Designing a minibinder for a grasshopper glutathione S-transferase

How does a small helical protein hold on to a surface that is part grease, part charge and part bare backbone? That is the problem posed by this site on a delta glutathione S-transferase from Acrididae, the grasshopper family. A helix near the target's C-terminus mixes leucines with lysines and runs into a charged tail, while nearby aromatic residues lead into a loop containing glycine and proline.

The target sequence is: MPKLRLYHAEASPPCRTVRMVARTLGLELQLVDVDLLQNEHLKPQFLQMNPQHQVPLLDDNGFYLPESRAIIAYLVDNYAKDDSLYPRDPKKRATVNRMLFFDAGTLWMNYHIYQMPIFYGQPGDPEKQKKMLEAFALFDKLLEGKEWAAGSHVTIADYALAVTATSAQWSGVDLKVYDNVTRWLERTKEGITCFDEINNSSFAALKELLQKLKEKLAEMSVDK

The starting binder, 91 residues long, is: SISPPELAENYRILIGVLKRALESPDAEMVYATQLVIHFVFWSQPIHKISDDEENRNLEAMARAAADGDYPALRRAITRYIRWLERELAKL

The predicted pose of the binder on its target:
Amino acid sequence: MPKLRLYHAEASPPCRTVRMVARTLGLELQLVDVDLLQNEHLKPQFLQMNPQHQVPLLDDNGFYLPESRAIIAYLVDNYAKDDSLYPRDPKKRATVNRMLFFDAGTLWMNYHIYQMPIFYGQPGDPEKQKKMLEAFALFDKLLEGKEWAAGSHVTIADYALAVTATSAQWSGVDLKVYDNVTRWLERTKEGITCFDEINNSSFAALKELLQKLKEKLAEMSVDK
Amino acid sequence: SISPPELAENYRILIGVLKRALESPDAEMVYATQLVIHFVFWSQPIHKISDDEENRNLEAMARAAADGDYPALRRAITRYIRWLERELAKL
Repeated sequence: MPKLRLYHAEASPPCRTVRMVARTLGLELQLVDVDLLQNEHLKPQFLQMNPQHQVPLLDDNGFYLPESRAIIAYLVDNYAKDDSLYPRDPKKRATVNRMLFFDAGTLWMNYHIYQMPIFYGQPGDPEKQKKMLEAFALFDKLLEGKEWAAGSHVTIADYALAVTATSAQWSGVDLKVYDNVTRWLERTKEGITCFDEINNSSFAALKELLQKLKEKLAEMSVDK
Repeated sequence: SISPPELAENYRILIGVLKRALESPDAEMVYATQLVIHFVFWSQPIHKISDDEENRNLEAMARAAADGDYPALRRAITRYIRWLERELAKL
């Protein structure tokens, strides 16, 4: 059994991607929690842009690898029993890679661009929201006639894309208007046994973080 | 969705934090500002921001904090407190 460590945050969407792939492969991850909120409420550092701690970060016996989409490709290549999740055939692999880059550069990116300013005190920008919805419309078109994002079989691309889709859905995006995305997401939730466990735990952690923030504010409202 | 008593409690908490922030050294004021902004926007499913005045004040607070313009930050906090007090009075 490989000794794998993952620096992660329970509330972090790309960390869910790594955890689900690892679970599907039967890999045990030693999870090391990184408290992103604690870093943000250190007073002097807030006067400048905080350096982003990148989670997830994989540690495979001293081989450190950031980027969730690279991590899941690495895990399949090195530890999977077969190549079904990330085929070695060059054309099939290119198709998976194309969907991973679509997630990173289009679907996740436009969701993140819309949502990140909201976390830093900006209202939701209608132009960024429009670009995010257009990205989902494009994804819906790319799924036409396909059971899975890269074709007829589940791959690591479905794991990454499903985390993006569920994160957007949880934050209020109505995916029901995208018929192909809706059918694909339901298939993916059923096909990935750990999907509900890991994603629901992540959303519960986000709710708990919000409750802790509210409690801290309440204490500060009366402190001297 | 949030009930009116829960929203009123959130408004009282925010007003209290922000009034104390105005009495605090600049670094503590910035910290309190950032926590308030994160709470409001992280609670968006249960605290929908739909008023242009609220949005303008929160944006002014975030920008002033990031720029280190503390007089502007104090003015923006004062305006947001006044908005919160008006909204609380309606509940």

The binder begins with its first helix against the target's C-terminal helix, its second spanning that helix and the loop, and its third touching the loop. All structures here are computed, so every effect on binding is a prediction rather than a measurement. Each trial makes one or more replacements in the best design so far, called the template, and is ranked against it.

Trial 1 makes L14W in the first helix, and the variant ranks lower. The binder's Leu14 only grazes target Leu217, and with tryptophan there, the complex has no reliable modeled arrangement. The large ring may not fit, but there are no new contacts to confirm that. The template keeps leucine.

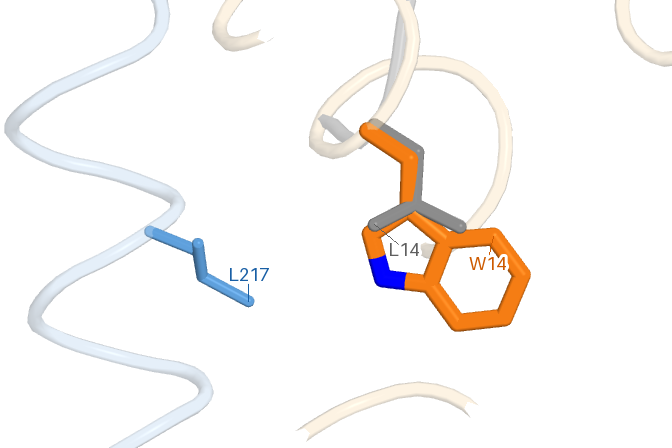
L14W near target Leu217, with the variant laid onto the earlier design's pose, the old side chain in gray, the new one in orange and the target in blue. Only one of the repeated predictions is pictured each time, with dashes for its possible hydrogen bonds; the text goes by what most predictions agree on, which may be fewer bonds.

Trial 2 combines E23R and W42L and ranks far higher. In the binder's first helix, Glu23 has no lasting contact with the target, whereas Arg23 forms a salt bridge to target Asp223. In the second helix, Leu42 lies against target Phe119 and Leu210, just as the bulkier tryptophan does.

Around them, binder Tyr31 gains a hydrogen bond to target Lys216, binder Ile46 meets target Leu206, and binder His38 picks up a contact with target Leu213 as binder Leu35 loses one. The new charge pair, a closer fit of the second helix, or both could be responsible, since neither replacement is tested alone. Both enter the template.

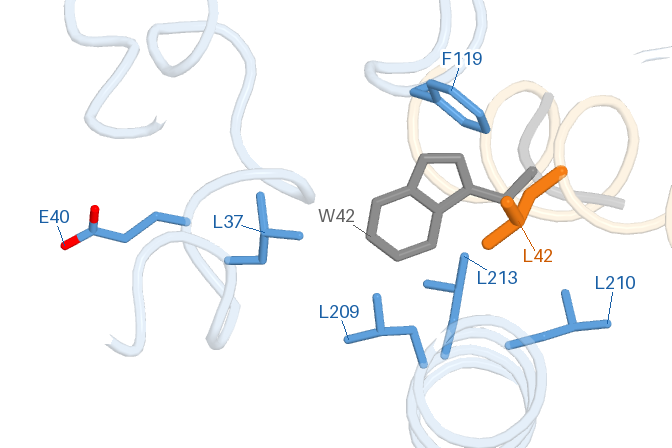
W42L among target residues including Phe119, Leu209, Leu210 and Leu213.

Trial 3, pairing E6K with E9D, ranks far lower. In the template's first helix, Glu9 rests against target Lys214 and forms a salt bridge with it, while Glu6 just brushes the same lysine. The variant cannot be placed on the target with confidence. A shorter acid may fall short of Lys214, and a new positive charge may repel it, but the two effects cannot be separated. Both glutamates stay.

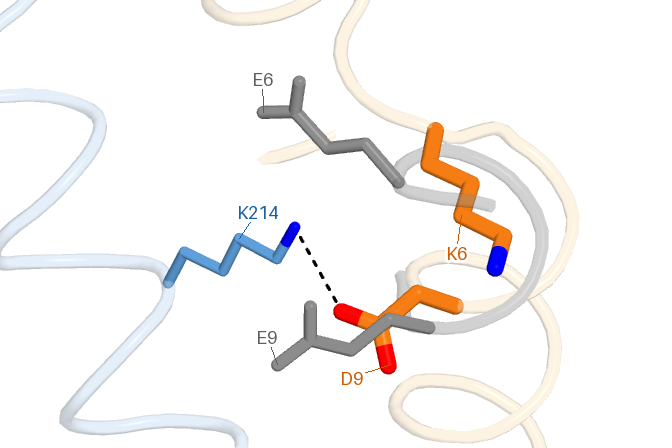
E6K and E9D beside target Lys214.

With R20L, trial 4 ranks lower. The binder's Arg20, in the first helix, hydrogen bonds to the backbone of target Met220 and Val222, where the helix gives way to the tail. Leucine touches target Ser221 instead. Its side chain cannot form hydrogen bonds, and this packing apparently does not make up the loss, so arginine remains.

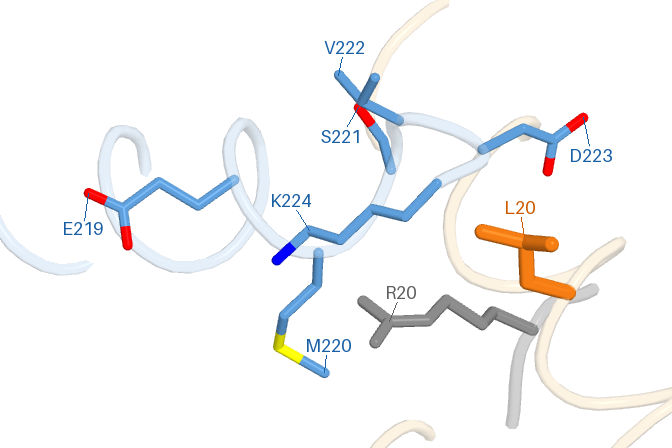
R20L alongside the target stretch from Glu219 to Lys224.

Trial 5 introduces F39L and ranks far lower. From the binder's second helix, Phe39 nestles against target Leu210, Leu213, Lys214 and Leu217, spanning neighboring turns of the C-terminal helix. The leucine variant yields no trustworthy model of the complex. Being hydrophobic is seemingly not enough here, and the broad ring may be needed to cover the patch. Phe39 is retained.

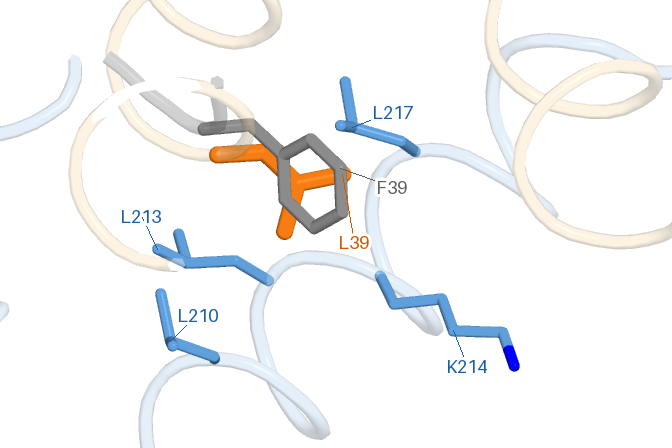
F39L with target Leu210, Leu213, Lys214 and Leu217.

In trial 6, F41I ranks lower. Phe41, also in the binder's second helix, leans on target Ile118, while isoleucine meets target Phe119 and Gly121. Elsewhere, binder Tyr31 loses its hydrogen bond to target Lys216, and binder Ala62 comes away from target Pro123. The shorter, branched side chain may change how the whole binder sits. The template is unchanged.

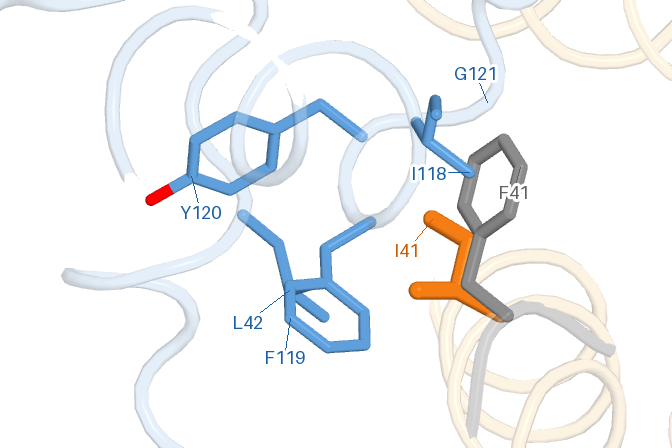
F41I near target Ile118, Phe119, Tyr120 and Gly121, with the old binder laid onto the new pose.

Trial 7 tests R20V, which ranks lower. In place of arginine's hydrogen bonds to the target backbone, valine makes only glancing contact with target Met220, Ser221 and Asp223. Like leucine, it probably offers too little reach and no polar group for the end of this helix. The template keeps Arg20.

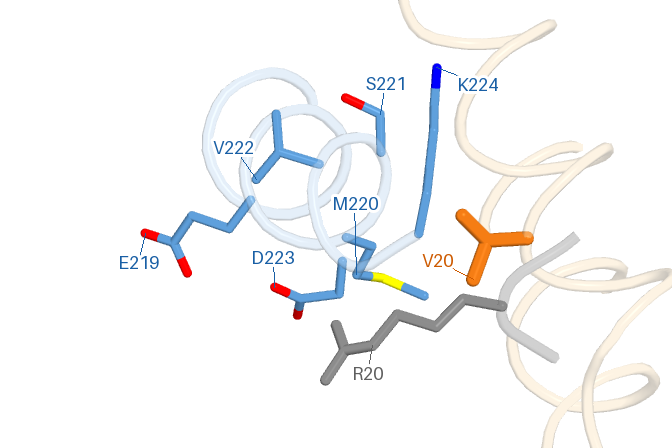
R20V with target residues Glu219 through Lys224.

Trial 8 tests F41R, which ranks higher. The binder's Arg41 preserves phenylalanine's packing against target Ile118 and adds hydrogen bonds to the backbone of target Ile118 and Gln122. In the third helix, binder Glu59 also gains a hydrogen bond to the backbone of target Gly124. Arginine plausibly suits this boundary between helix and loop because its long stem can pack while its tip reaches carbonyl oxygens, a combination isoleucine cannot offer. F41R joins the template.

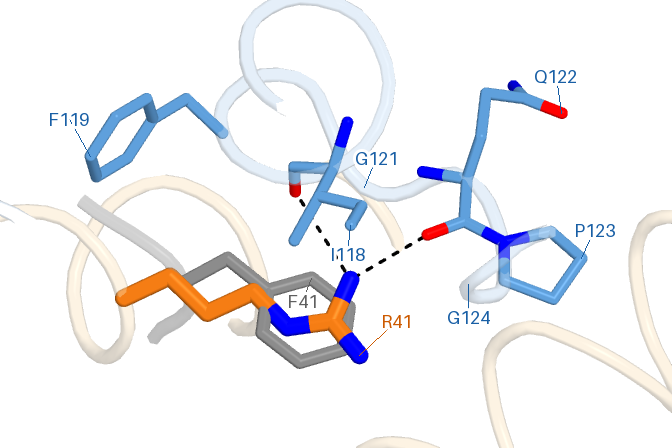
F41R beside target Ile118, Phe119 and the loop from Gly121 to Gly124.

H38F and R63Y come together in trial 9, and the variant ranks lower. The binder's His38, in the second helix, hydrogen bonds to the backbone of target Phe119 and sits among target Phe119, Tyr120 and Leu213. Phenylalanine loses the bond and the Tyr120 contact, though it reaches the target's Pro44 and Leu47. In the binder's third helix, Tyr63 does what Arg63 does, resting on target Pro123 and bonding to the backbone of Gly124. The lost histidine bond is thus a reasonable suspect, although the pairing leaves the cause open. Neither replacement is kept.

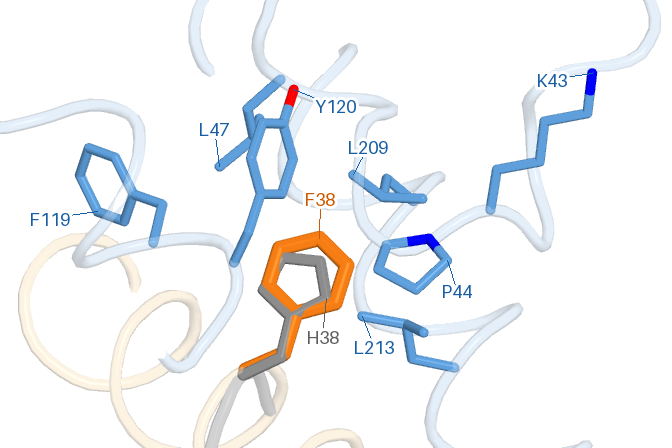
H38F among target residues including Pro44, Leu47, Phe119, Tyr120 and Leu213.

The I13S variant of trial 10 ranks far lower. Ile13, in the binder's first helix, fits against target Lys214, Leu217 and Ala218, whereas little, polar serine merely skims Ala218 and Ser221. The binder's Glu9, Arg20 and Leu35 also lose packing along that target helix. This suggests that isoleucine's nonpolar bulk seats a long stretch of the interface, and it stays in the template.

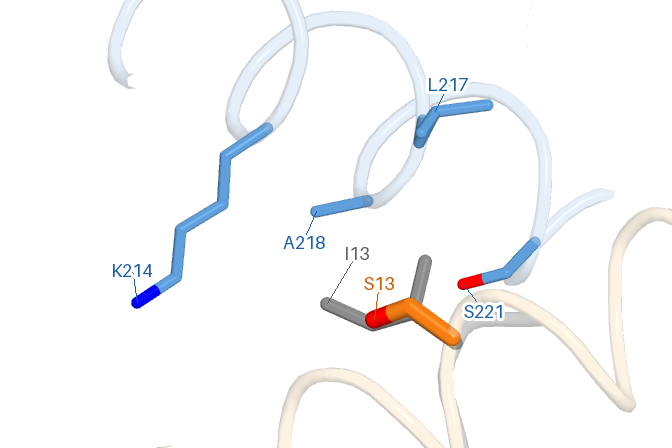
I13S facing target Lys214, Leu217, Ala218 and Ser221.

Trial 11 makes E59Y and ranks lower. The binder's Glu59 lies on target Pro123 and hydrogen bonds to the backbone of Gly124. Tyrosine keeps the proline contact but not the bond, and binder Arg63 loses its own bond to Gly124 too. A ring against the proline seems a poor exchange for these polar links, so Glu59 remains.

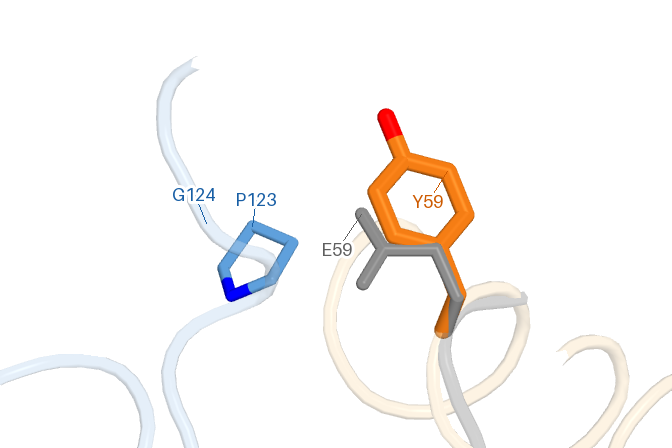
E59Y next to target Pro123 and Gly124.

In trial 12, A62Q ranks far lower. The binder's Ala62 sets its methyl group against target Pro123, while the longer glutamine contacts Gly124 instead. Binder Arg20, Ile37 and His38 lose their packing with target Ser221, Gly121 and Tyr120, respectively. A likely reading is that the third helix lies too close to the loop to accept extra bulk without shifting the binder. Alanine is retained.

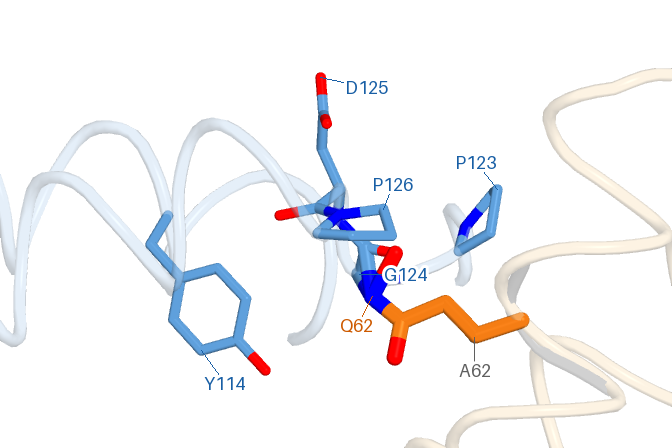
A62Q near target Tyr114 and Pro123 through Pro126, with the old binder laid onto the new pose.

With R20Y, trial 13 ranks about level with the template. Here the binder's Arg20 bonds to the backbone of target Met220, touches Ser221 and Val222, and forms a salt bridge with Asp223. Tyrosine trades these for packing against target Met220 and Val222, and binder Ile46 gains contact with target Phe203. Arginine's polar links are therefore replaceable, perhaps because a large ring supplies enough surface where leucine and valine do not. With no clear gain, Arg20 stays.

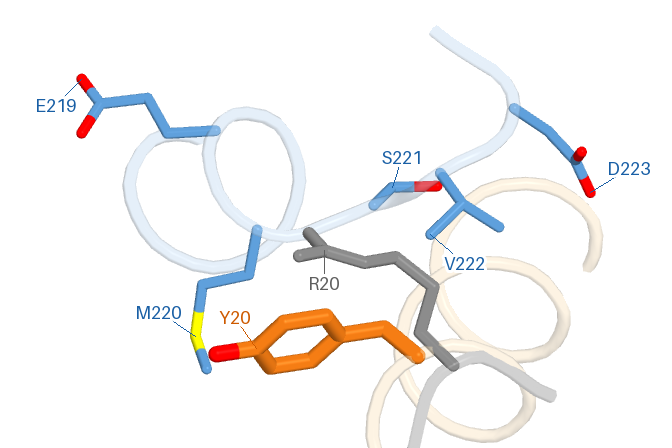
R20Y beside target residues Glu219 through Asp223.

The P45M variant of trial 14 ranks higher. Pro45, in the binder's second helix, contacts target Trp170, and methionine keeps that contact while extending to target Phe119 and Leu206. Binder Leu42 gains packing with those same residues, and binder Ile46 with target Phe203. The flexible, nonpolar chain appears to fill out this hydrophobic cluster. Meanwhile, binder Arg41 loses its packing on target Ile118 and its backbone bonds to Ile118 and Gln122, so those contacts seem dispensable in this setting. P45M is carried forward.

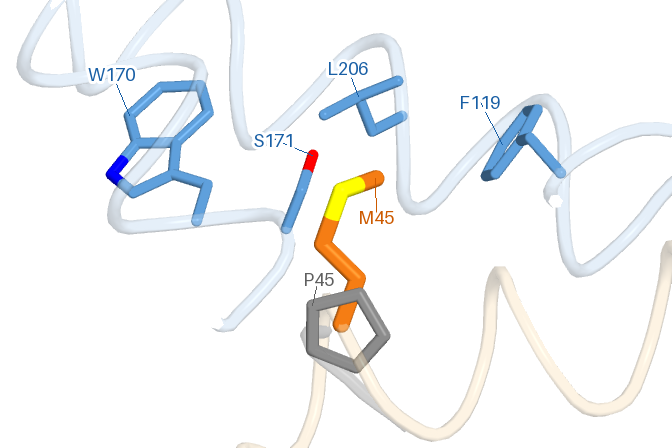
P45M with target Phe119, Trp170, Ser171 and Leu206.

Trial 15 introduces Q34S and ranks lower. Gln34, in the binder's second helix, has only faint contact with target Tyr120, Gly121 and Gln122, and serine still brushes the first two. Farther off, binder Tyr31 parts from target Met220 and binder Leu42 from target Leu206, while binder Arg41 regains target Ile118. The local contacts do not explain the result well. The template keeps glutamine.

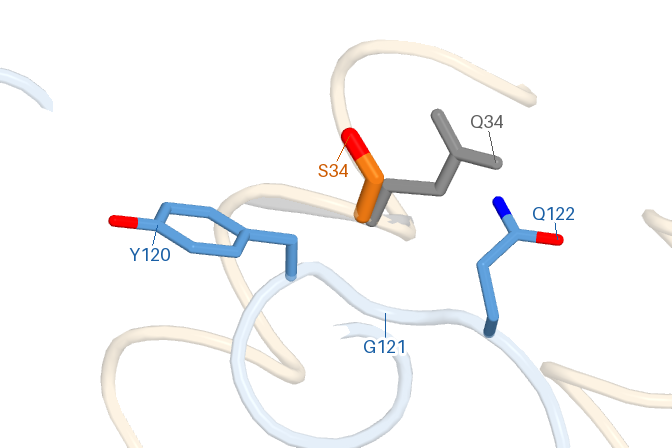
Q34S near target Tyr120, Gly121 and Gln122.

In trial 16, E59D ranks lower. Aspartate carries the same charge as the binder's Glu59 but is one methylene shorter, and it holds neither the packing on target Pro123 nor the bond to Gly124. Binder Arg41 recovers its packing and backbone bond with target Ile118, without rescuing the variant. Taken with the tyrosine result, this suggests that the position needs a hydrogen bond acceptor at a particular distance. Glu59 stays.

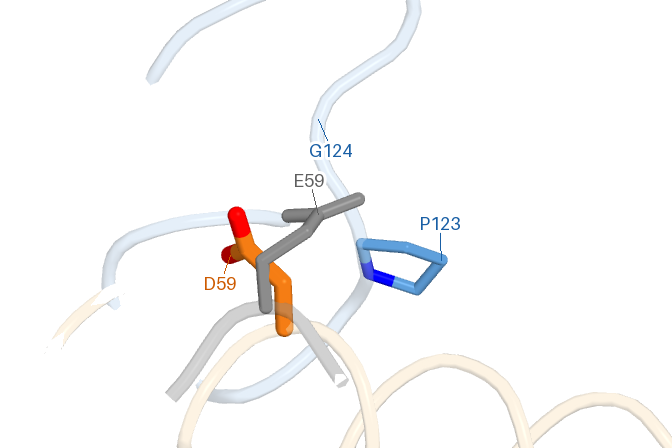
E59D beside target Pro123 and Gly124.

The best design overall is the template from trial 14, which carries E23R, F41R, W42L and P45M. It ranks far higher than the start, and its interface is predicted with confidence.

Its sequence is: SISPPELAENYRILIGVLKRALRSPDAEMVYATQLVIHFVRLSQMIHKISDDEENRNLEAMARAAADGDYPALRRAITRYIRWLERELAKL

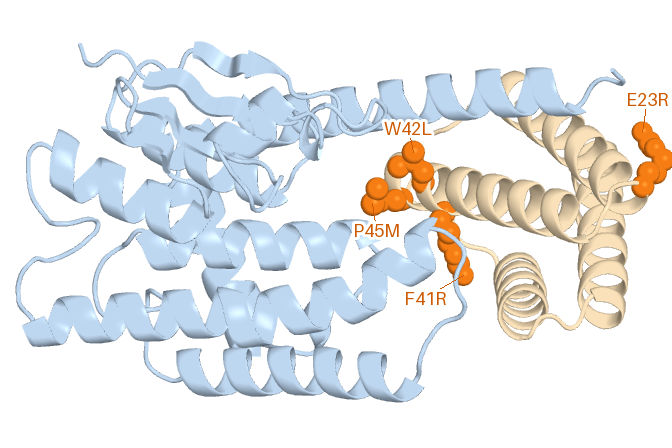
The whole final complex, with the target in pale blue, the binder in pale orange and the side chains that differ from the start as orange spheres.

For this target, the predictions favor a well-fitted hydrophobic center. On the binder, that means isoleucine at 13 and an aromatic ring at 39 against the target helix around Leu217, plus methionine at 45 reaching target Phe119, Trp170 and Leu206. Binder Leu42 and Ile46 complete that patch, though Leu42 is tested only alongside Arg23 and Ile46 is never varied.

Around this center, the favored binder matches charges and reaches the backbone. Its Glu9 pairs with target Lys214 and its Arg23 with target Asp223, while position 20 takes a large side chain, arginine or tyrosine. Toward the target loop, it has glutamine at 34, histidine at 38, arginine at 41, glutamate at 59 and a small alanine at 62. The predictions argue against adding bulk at 14 or 62, shrinking 13 or 39, putting branched aliphatic residues at 20 or 41, and disturbing the glutamates that face target Lys214 and Gly124.